Antibody Fv variants against a tick BEN domain-containing protein

The target was a BEN domain-containing protein from hard ticks (Ixodidae), possibly just one domain of it, and the binder was an antibody Fv. All structures here were modeled, and every effect on binding was computed rather than measured.

Target sequence: MQVHLGSDIHIPADKWQRLIDEPKDTLFVRKAAKAIWGLQNLYNRSITGTACRRYLYKGGGPGTSVKKALTPTKLQALKSAFEQHLEKYPSKVQNTKRRSNVNRYLADMLKVLKR

Starting design: VH: EVQLQESGPSLVKPSQTLSLTCSVTGDSGSRLYWSWIRKFPGNKLEYMGYIFYGGTTNYHPSLKSRISITRDTSKNQYYLQLNSVTTEDTATYYCASFLLDVWGAGTTVTVSS VL: DIVLTQSPATLSVTPGDSVSLSCRASQSVRDYLHWYQQKSHESPRLLIKYASTLESGIPSRFSGSGSGTDFTLSINSVETEDFGMYFCQQRLSAPWTFGGGTKLEIK

The two are predicted to dock like this:
């Protein structure tokens, strides 16, 4: 059974239930990303897409390994889901600050992913 | 704080359409899904279906031919229609959040001639 | 459809007693089993989610256990406000279904 998150984004209903019952901001963002993209599709990604340079290479241009940006519609779906999370789990931290941390949580998760 | 209130007629004649409204207050518009549930005489609960904020629905298979759940996002209202009712549709009707952690007060509907 | 069978149908107890309510699923629902309380003239109230997680604001005398097909709601030292109906619900497989309920009543 699949649930719709908008913009043709679907995730398994059992994962969605667990996700919206997750009270911690960091775990919510990590679980949401895994559910929306899948672990395999998060490999070698960055939020904005960047070239990865080889600094050991001299005499020519940098060697590059290009990281693809996270899909904009999926990122929007995650941020919309985060709004429901904010409403369900109030915090002493202001919601504007909590929203500002979403990209950092995603970036941290993407850094830990490995082959 | 999210609050839900059901409204609509308390008496409907057989073969008519049952129409109910769920009014949602205290929600910033961030919640994506809303549910309808009914409780029959004898304490039997039935999950009727849900609606996504964008309009997509999912219905209980036994109701699929007769049920319609719709919305007006500008009013933060959600609607239940159940066509061709019989006395077996007599129940207390609730709207609720997707995971049923927040429920409306319920409205009792009797189907009788 | 996953059928949830609750037993006993009625449980008569004195305040201070400890009780256990059973919910059995016709097939595995993993831990996607939730418990609700409904008192007369009230809406259902979520007590336990995911078999064993206590909902915020629910007294610690309530607890849940089990996974797969066999689940238990326990009330340690029943209080007078605990009398009413108790329902289990599964949300793993559509359609989402409820058990028939257990009535907890004063002896």
């Amino acid at each position: 059974m699949q649930v719709h998150l908008g913009s043709d984004i679907h995730i398994p209903a059992d994962k969605w239930q667990r996700l919206i019952d997750e009270p911690k901001d960091t775990l919510f963002v990590r679980k949401a990303a895994k559910a929306i993209w899948g672990l395999q599709n998060l490999y070698n990604r960055s939020i904005t897409g960047t070239a990865c340079r080889r600094y050991l290479y001299k005499g020519g241009g940098p060697g590059t390994s290009v990281k693809k940006a996270l899909t904009p519609t999926k990122l929007q779906a995650l941020k919309s889901a985060f709004e429901q999370h904010l409403e369900k789990y109030p915090s002493k931290v202001q919601n504007t600050k909590r929203r500002s941390n979403v990209n950092r949580y995603l970036a941290d998760m993407l850094k830990v992913l490995k082959r | 704080e999210v609050q839900l209130q059901e409204s609509g007629p308390s008496l409907v004649k057989p073969s008519q359409t049952l129409s109910l409204t769920c009014s949602v207050t205290g929600d910033s518009g961030s919640r994506l899904y809303w549910s309808w549930i009914r409780k029959f005489p004898g304490n039997k609960l039935e999950y009727m279906g849900y609606i996504f904020y964008g309009g997509t629905t999912n219905y209980h298979p036994s109701l699929k031919s007769r049920i319609s759940i719709t919305r007006d996002t500008s009013k933060n209202q959600y609607y239940l229609q159940l066509n061709s009712v019989t006395t077996e549709d007599t129940a207390t009707y609730y709207c609720a959040s997707f995971l049923l952690d927040v429920w409306g007060a319920g409205t009792t509907v009797t189907v009788s001639s | 459809d996953i059928v949830l069978t609750q037993s006993p149908a009625t449980l008569s107890v004195t305040p201070g007693d400890s009780v256990s309510l059973s919910c059995r699923a016709s097939q595995s629902v993993r831990d996607y089993l939730h418990w609700y309380q409904q008192k007369s003239h009230e809406s259902p109230r979520l007590l336990i989610k995911y078999a064993s997680t206590l909902e915020s604001g629910i007294p610690s005398r309530f607890s849940g256990s089990g996974s797969g097909t066999d689940f238990t709601l326990s009330i340690n030292s029943v209080e007078t406000e605990d009398f009413g109906m108790y329902f289990c619900q599964q949300r793993l497989s559509a359609p989402w279904t409820f058990g028939g309920g257990t009535k907890l009543e004063i002896k």

Residues are numbered sequentially along each chain, not by an antibody scheme. H: marks the heavy chain, L: marks the light chain, and unprefixed residues belong to the target.

The starting Fv sat across the target's N-terminal strand and two helices. The light chain faced the helix running through Asp14 to Asp21, with salt bridges from L:Arg30 to Asp14, L:Asp31 to Arg18 and L:Lys49 to Asp21. L:Tyr32, L:Tyr50 and L:Arg91 gathered around Gln17, while CDR-H3 rested against Trp16, Gln17 and Ile20. H:Tyr33 and H:Phe52 covered the strand from Val3 to Gly6, and CDR-H1 reached Glu83, Gln84 and Glu87 on the other helix. Each variant was built on the best design so far, called the reference, and compared with it.

Variant 1. Swapping H:leucine 99 to phenylalanine made predicted binding weaker. The leucine, in CDR-H3, had nestled against Gln17 and Ile20, and the variant could not be placed reliably on the target. Phenylalanine is also hydrophobic, but its ring is larger and more rigid, and may have fitted poorly beside the helix. The starting design remained the reference.

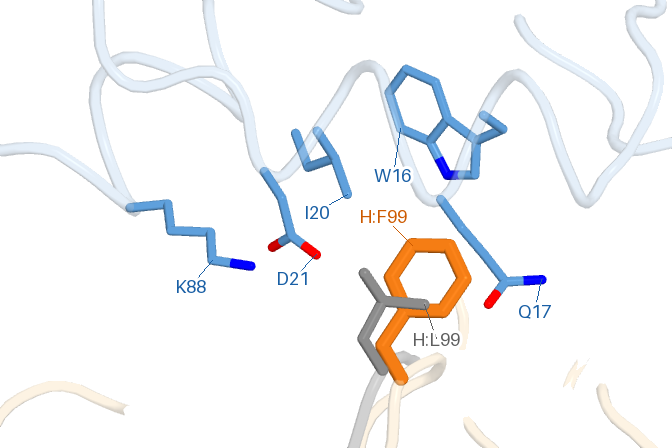
H:Leu99 to Phe near Gln17, Ile20 and Asp21, with the old side chain in gray, the new one in orange and target residues in blue. The close-ups each come from a single predicted structure, whose polar contacts are dashed; a bond that most other predictions lack is treated as absent in the text.

Variant 2. With L:alanine 94 changed to valine, computed binding went down sharply. This CDR-L3 alanine had touched Met1, and no dependable pose emerged for the valine. A slightly larger nonpolar group is a chemically reasonable neighbor for methionine, so the contacts did not explain the loss. The swap was dropped.

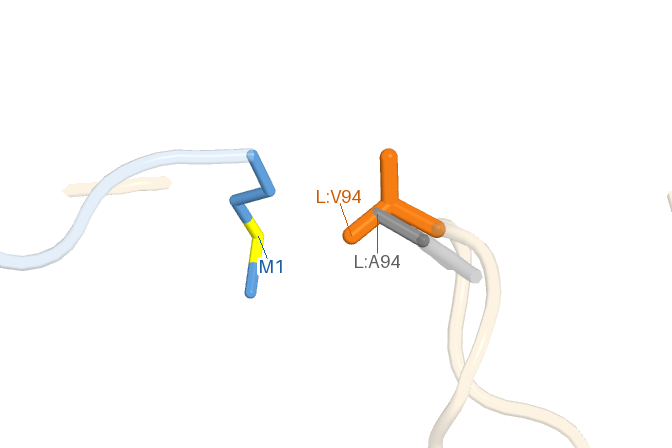
L:Ala94 to Val beside Met1.

Variant 3. Two swaps, H:serine 28 to arginine and L:histidine 34 to aspartate, were together predicted to diminish binding greatly. H:Ser28 in CDR-H1 had hydrogen-bonded to Glu87, while L:His34 in CDR-L1 only grazed Gln17. Arginine could in principle pair with glutamate, but the model settled on no clear arrangement. The long side chain may have overshot a partner within serine's reach, or the aspartate may have put a charge somewhere poorly solvated. Neither swap was kept.

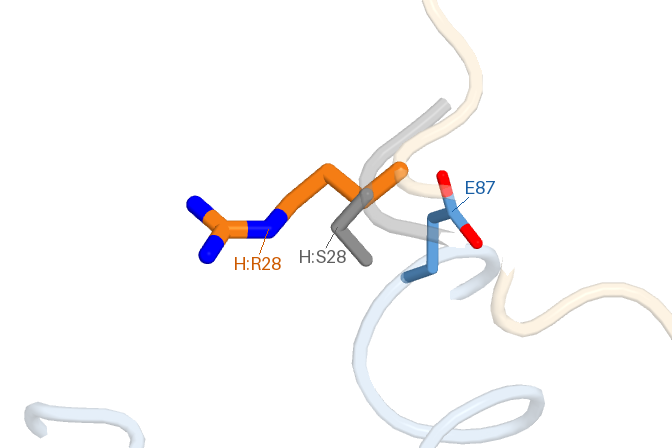
H:Ser28 to Arg, shown with Glu87.

Variant 4. H:tyrosine 33 to phenylalanine, combined with H:leucine 99 to phenylalanine, was computed to be unfavorable. H:Tyr33 in CDR-H1 had lain against Val3 and hydrogen-bonded to the His4 backbone, and phenylalanine lacks the hydroxyl for such a bond. The variant's placement was uncertain. Because the swap at H:99 had already been unfavorable alone, the cost of removing the hydroxyl could not be read from this pair. The reference stood.

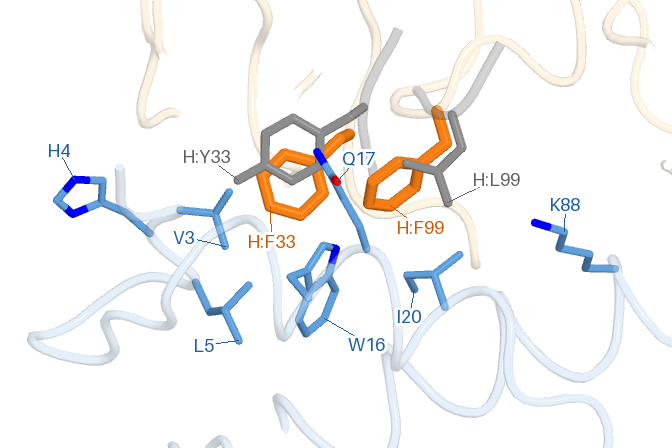
H:Tyr33 to Phe and H:Leu99 to Phe, with Val3, His4, Trp16, Gln17 and Ile20.

Variant 5. When H:leucine 99 went to arginine, predicted binding was much weaker. The leucine's contacts with Gln17 and Ile20 gave way to a model with no trustworthy docking. Asp21 offered an opposite charge nearby, but that was evidently not enough. As with phenylalanine, size was a plausible cause, and the leucine stayed.

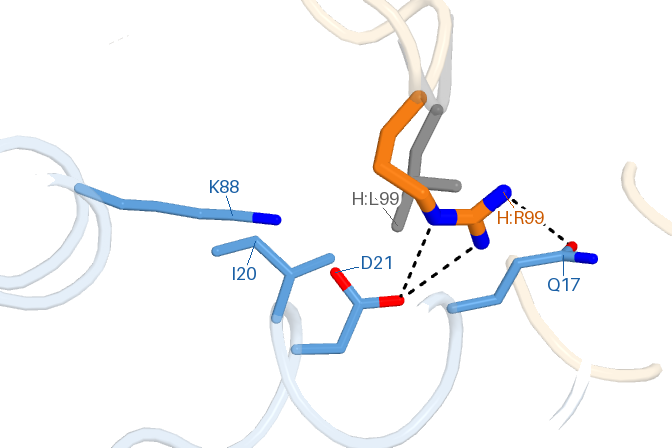
H:Leu99 to Arg among Gln17, Ile20, Asp21 and Lys88.

Variant 6. H:serine 30 to threonine and H:leucine 32 to tyrosine, both in CDR-H1, together reduced predicted binding. The serine had sat against Glu83 and Gln84 and hydrogen-bonded to Glu87, and the leucine had leaned on Trp16. Both replacements added bulk, which may have crowded the loop against the target, although the new pose was too doubtful to show this or to single out either swap. Both were set aside.

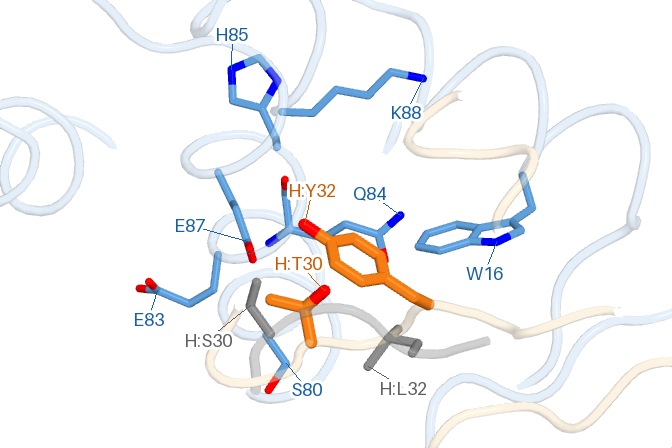
H:Ser30 to Thr and H:Leu32 to Tyr, overlaid on the reference pose near Trp16, Glu83, Gln84 and Glu87.

Variant 7. Computed binding went far down when H:serine 30 to aspartate was paired with H:arginine 31 to lysine. The arginine had only brushed Gln84 and Glu87, and lysine preserved its charge. Aspartate, however, replaced a hydrogen-bond donor to Glu87 with a negative group, at a site also touching Glu83. Repulsion was a likely contributor, but the swaps were not separated and the complex was not reliably modeled. The reference did not change.

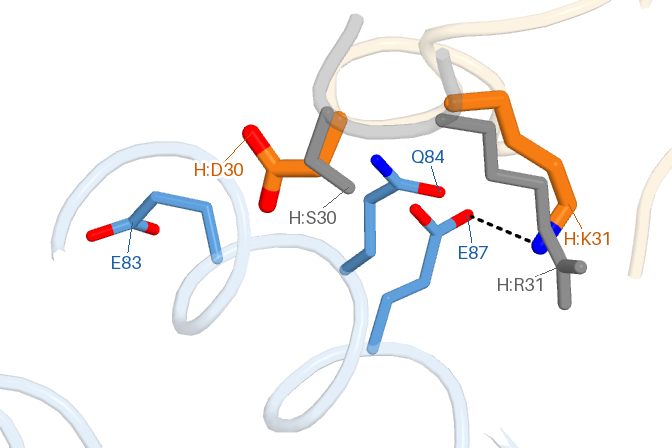
H:Ser30 to Asp and H:Arg31 to Lys facing Glu83, Gln84 and Glu87.

Variant 8. The single swap of H:serine 28 to alanine was computed to be strongly unfavorable. It removed the hydroxyl that had bonded to Glu87, and left the Fv without a well-defined position on the target. Added bulk could not be blamed here. The hydroxyl may have mattered for engaging the acidic helix or for shaping CDR-H1 itself, and the serine was retained.

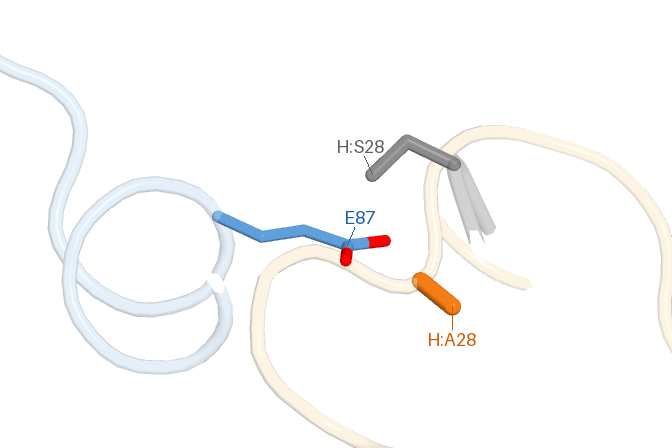
H:Ser28 to Ala, overlaid on the reference pose beside Glu87.

Variant 9. L:aspartate 31 to glutamate, together with L:leucine 92 to histidine, left predicted binding greatly reduced. L:Asp31 in CDR-L1 had formed a salt bridge with Arg18, and L:Leu92 in CDR-L3 had made marginal contact with Asp14. Glutamate kept the charge but added a methylene, which could have spoiled the bridge's geometry, while histidine made a nonpolar site polar. With no credible pose, neither explanation could be preferred, and the pair was discarded.

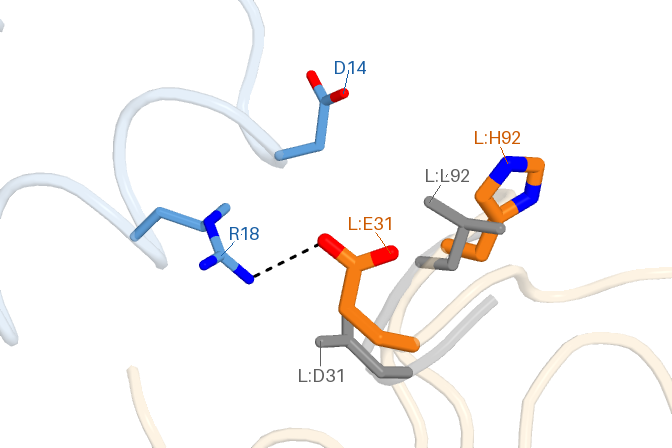
L:Asp31 to Glu and L:Leu92 to His, with Asp14 and Arg18.

Variant 10. Changing L:tyrosine 32 to tryptophan and L:lysine 49 to tyrosine was predicted to diminish binding severely. L:Tyr32 in CDR-L1 had lain along Asp14, Gln17 and Arg18 and hydrogen-bonded to the Asp14 backbone. The framework residue L:Lys49 had paired with Asp21. The swaps removed that charge pairing and brought bulkier rings to the same helix, perhaps more than it could accommodate. The model gave no firm placement, and the starting design was still the reference.

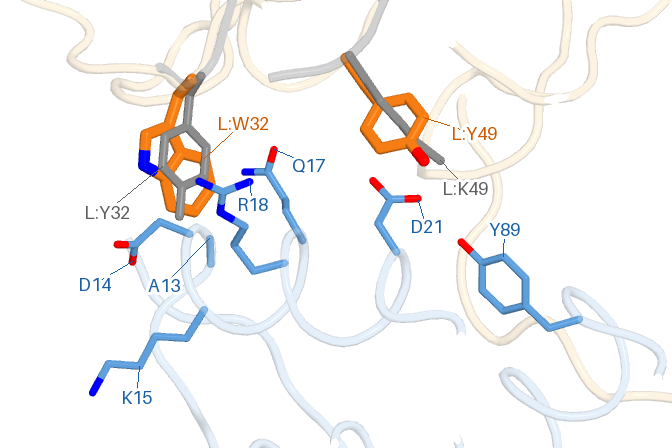
L:Tyr32 to Trp and L:Lys49 to Tyr, overlaid on the reference pose along Asp14, Gln17, Arg18 and Asp21.

Variant 11. Changing L:tyrosine 32 to phenylalanine and L:alanine 94 to isoleucine was predicted to boost binding. L:Phe32 stayed against Asp14 and Gln17, though it gave up the backbone hydrogen bond and, in this model, the Arg18 contact. L:Ile94 touched Met1, as the alanine had. Elsewhere, H:Phe98 gained contact with Ile20, and H:Ser28 lost its hydrogen bond to Glu87. Better nonpolar packing may have outweighed the lost polar bonds, but neither swap could be credited alone. The contacts did not reveal why isoleucine was accepted here when valine alone had fared so badly. This variant became the reference.

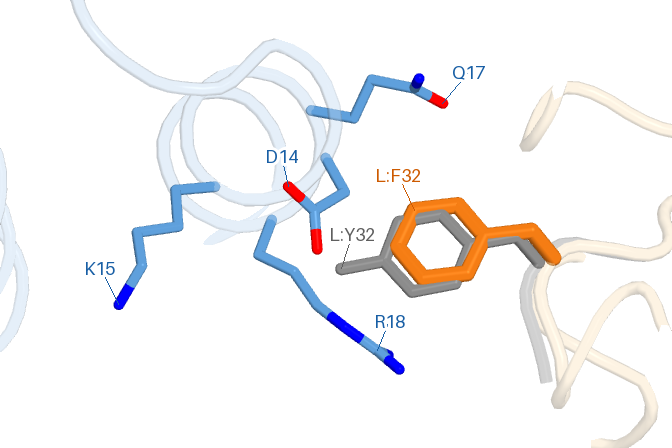
L:Tyr32 to Phe against Asp14, Gln17 and Arg18.

Variant 12. Predicted binding was far weaker after swapping H:tyrosine 33 to aspartate. In the reference, the tyrosine had hydrogen-bonded to the His4 backbone, whereas the variant's docking could not be trusted. Aspartate was probably too short to reach the strand, and it put a charge where an aromatic ring had been. Variant 11 remained the reference.

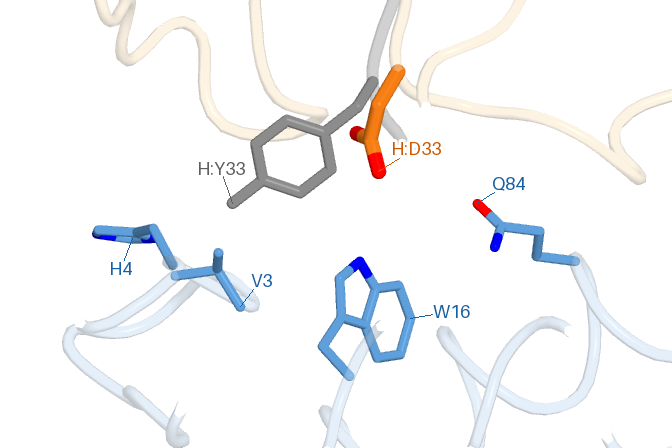
H:Tyr33 to Asp, overlaid on the reference pose near Val3, His4 and Trp16.

Variant 13. With H:leucine 99 changed to asparagine, computed binding went up. H:Asn99 kept the leucine's contacts with Gln17 and Ile20 and added hydrogen bonds to the Gln17 backbone and to Asp21. Around it, H:Phe98 and L:Arg91 gained packing against Gln17, and L:Tyr50 gained a hydrogen bond to the Arg18 backbone, while the salt bridge from L:Lys49 to Asp21 disappeared. Asparagine is close to leucine in size, so it seemed to fit where phenylalanine and arginine had not, while its amide satisfied polar groups that leucine could not. The swap was carried forward in a new reference.

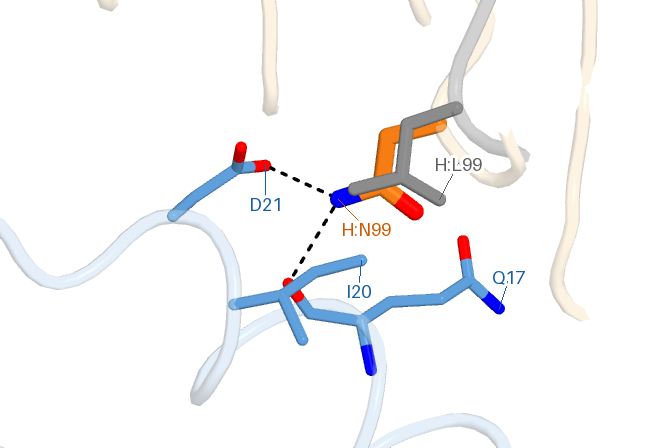
H:Leu99 to Asn, with Gln17, Ile20 and Asp21.

Variant 14. H:arginine 31 to tyrosine was computed to be highly unfavorable. In the current reference the arginine rested against Gln84, and the tyrosine variant found no convincing pose. That modest contact hardly explained so large a loss. The positive charge may have helped offset the nearby acidic residues, or the rigid ring may have suited the loop poorly. The arginine stayed.

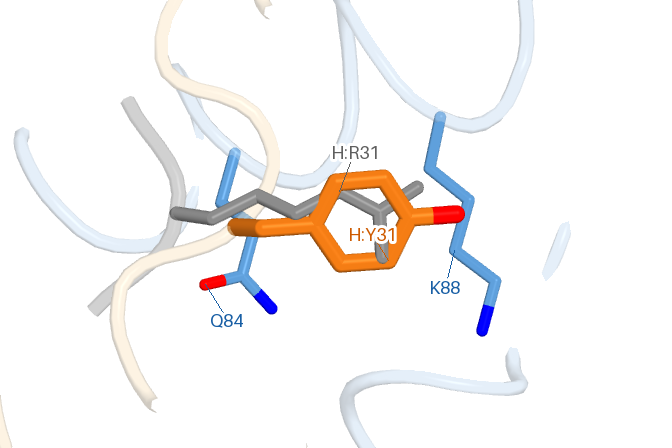
H:Arg31 to Tyr, overlaid on the reference pose near Gln84 and Lys88.

Variant 15. Swapping H:phenylalanine 52 to isoleucine and H:asparagine 99 to histidine sent computed binding steeply down. H:Phe52 in CDR-H2 had spanned His4, Leu5 and Gly6, a stretch that a smaller, branched side chain would probably cover less well. Histidine at H:99 was polar but larger than asparagine, and may have been unable to reproduce its bonds to Gln17 and Asp21. The pose was unresolved, so the loss could not be assigned to either swap. Neither was adopted.

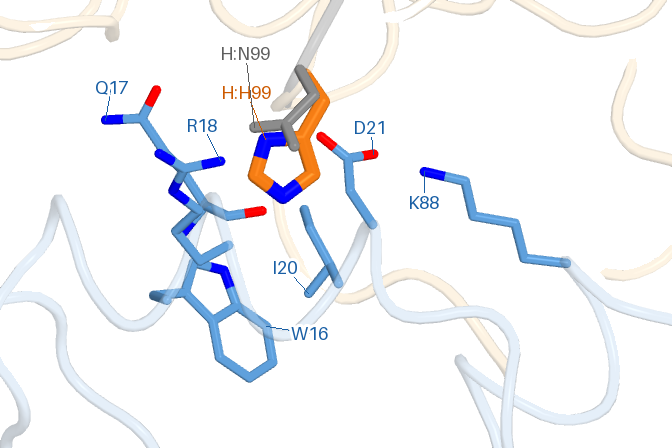
H:Asn99 to His, overlaid on the reference pose among Gln17, Ile20 and Asp21.

Variant 16. After H:aspartate 27 was changed to tyrosine, predicted binding was much reduced. This CDR-H1 aspartate had touched Glu87 despite their like charges, so a neutral replacement might have been expected to help. Instead the Fv docked differently, with H:Tyr27 against Met1. The aspartate may have supported the loop's shape, though the contacts did not establish that. The reference was kept.

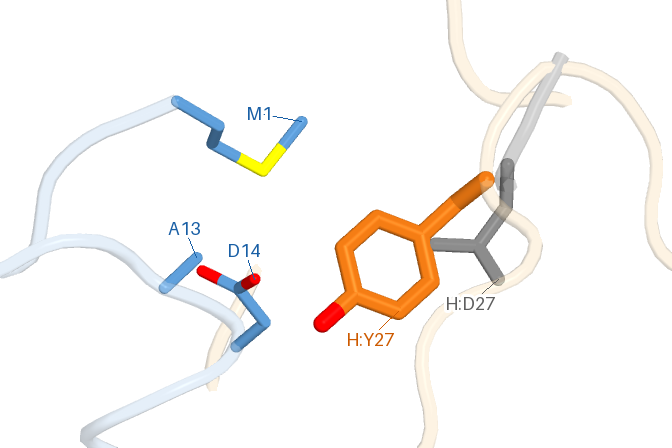
H:Asp27 to Tyr near Met1, Ala13 and Asp14, with the reference binder overlaid on the variant's pose.

The best design overall was variant 13, which differed from the start by L:tyrosine 32 to phenylalanine, L:alanine 94 to isoleucine and H:leucine 99 to asparagine. Its predicted binding was much stronger than the starting design's, and its interface was modeled with moderate confidence. In its final model, H:Ser28 again bonded to Glu87, L:Phe32 touched Arg18, and H:Asp101 formed a salt bridge with Lys88.

Final design: VH: EVQLQESGPSLVKPSQTLSLTCSVTGDSGSRLYWSWIRKFPGNKLEYMGYIFYGGTTNYHPSLKSRISITRDTSKNQYYLQLNSVTTEDTATYYCASFNLDVWGAGTTVTVSS VL: DIVLTQSPATLSVTPGDSVSLSCRASQSVRDFLHWYQQKSHESPRLLIKYASTLESGIPSRFSGSGSGTDFTLSINSVETEDFGMYFCQQRLSIPWTFGGGTKLEIK

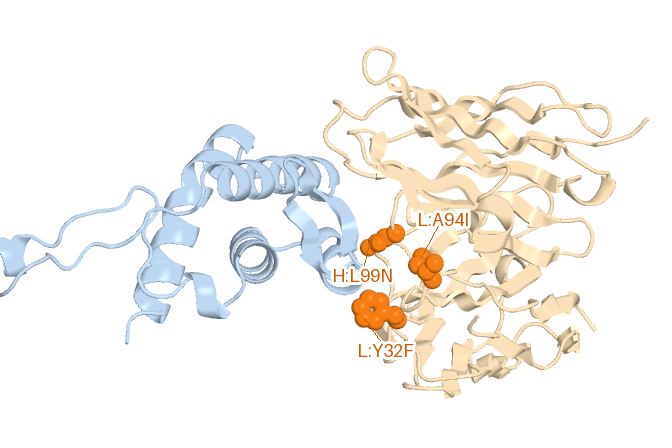
The whole final complex, with the target in pale blue, the binder in pale orange and the side chains that differ from the start as orange spheres.

Taken together, the predictions favored a binder centered on the helix around Gln17. There they preferred a compact, neutral amide at H:99, able to bond to the Gln17 backbone and Asp21, supported by aromatic packing from H:Phe98 and hydrogen bonds from L:Tyr50 and L:Arg91. L:Arg30 and L:Asp31 supplied opposite charges for Asp14 and Arg18, whereas the L:Lys49 salt bridge appeared dispensable. Phenylalanine at L:32 and isoleucine at L:94 were favored as a pair.

Along the N-terminal strand, the models favored keeping the aromatic H:Tyr33 and H:Phe52. Facing Glu83, Gln84 and Glu87, they favored small hydroxyl side chains at H:28 and H:30, with H:Asp27 and H:Arg31 left in place. They argued against bulky residues at H:99, aspartate at H:33, valine alone at L:94, and probably added bulk or negative charge in CDR-H1. On this surface, fit appeared to matter more than a promising charge, since neither offering arginine to an acidic neighbor nor removing an apparent repulsion improved predicted binding.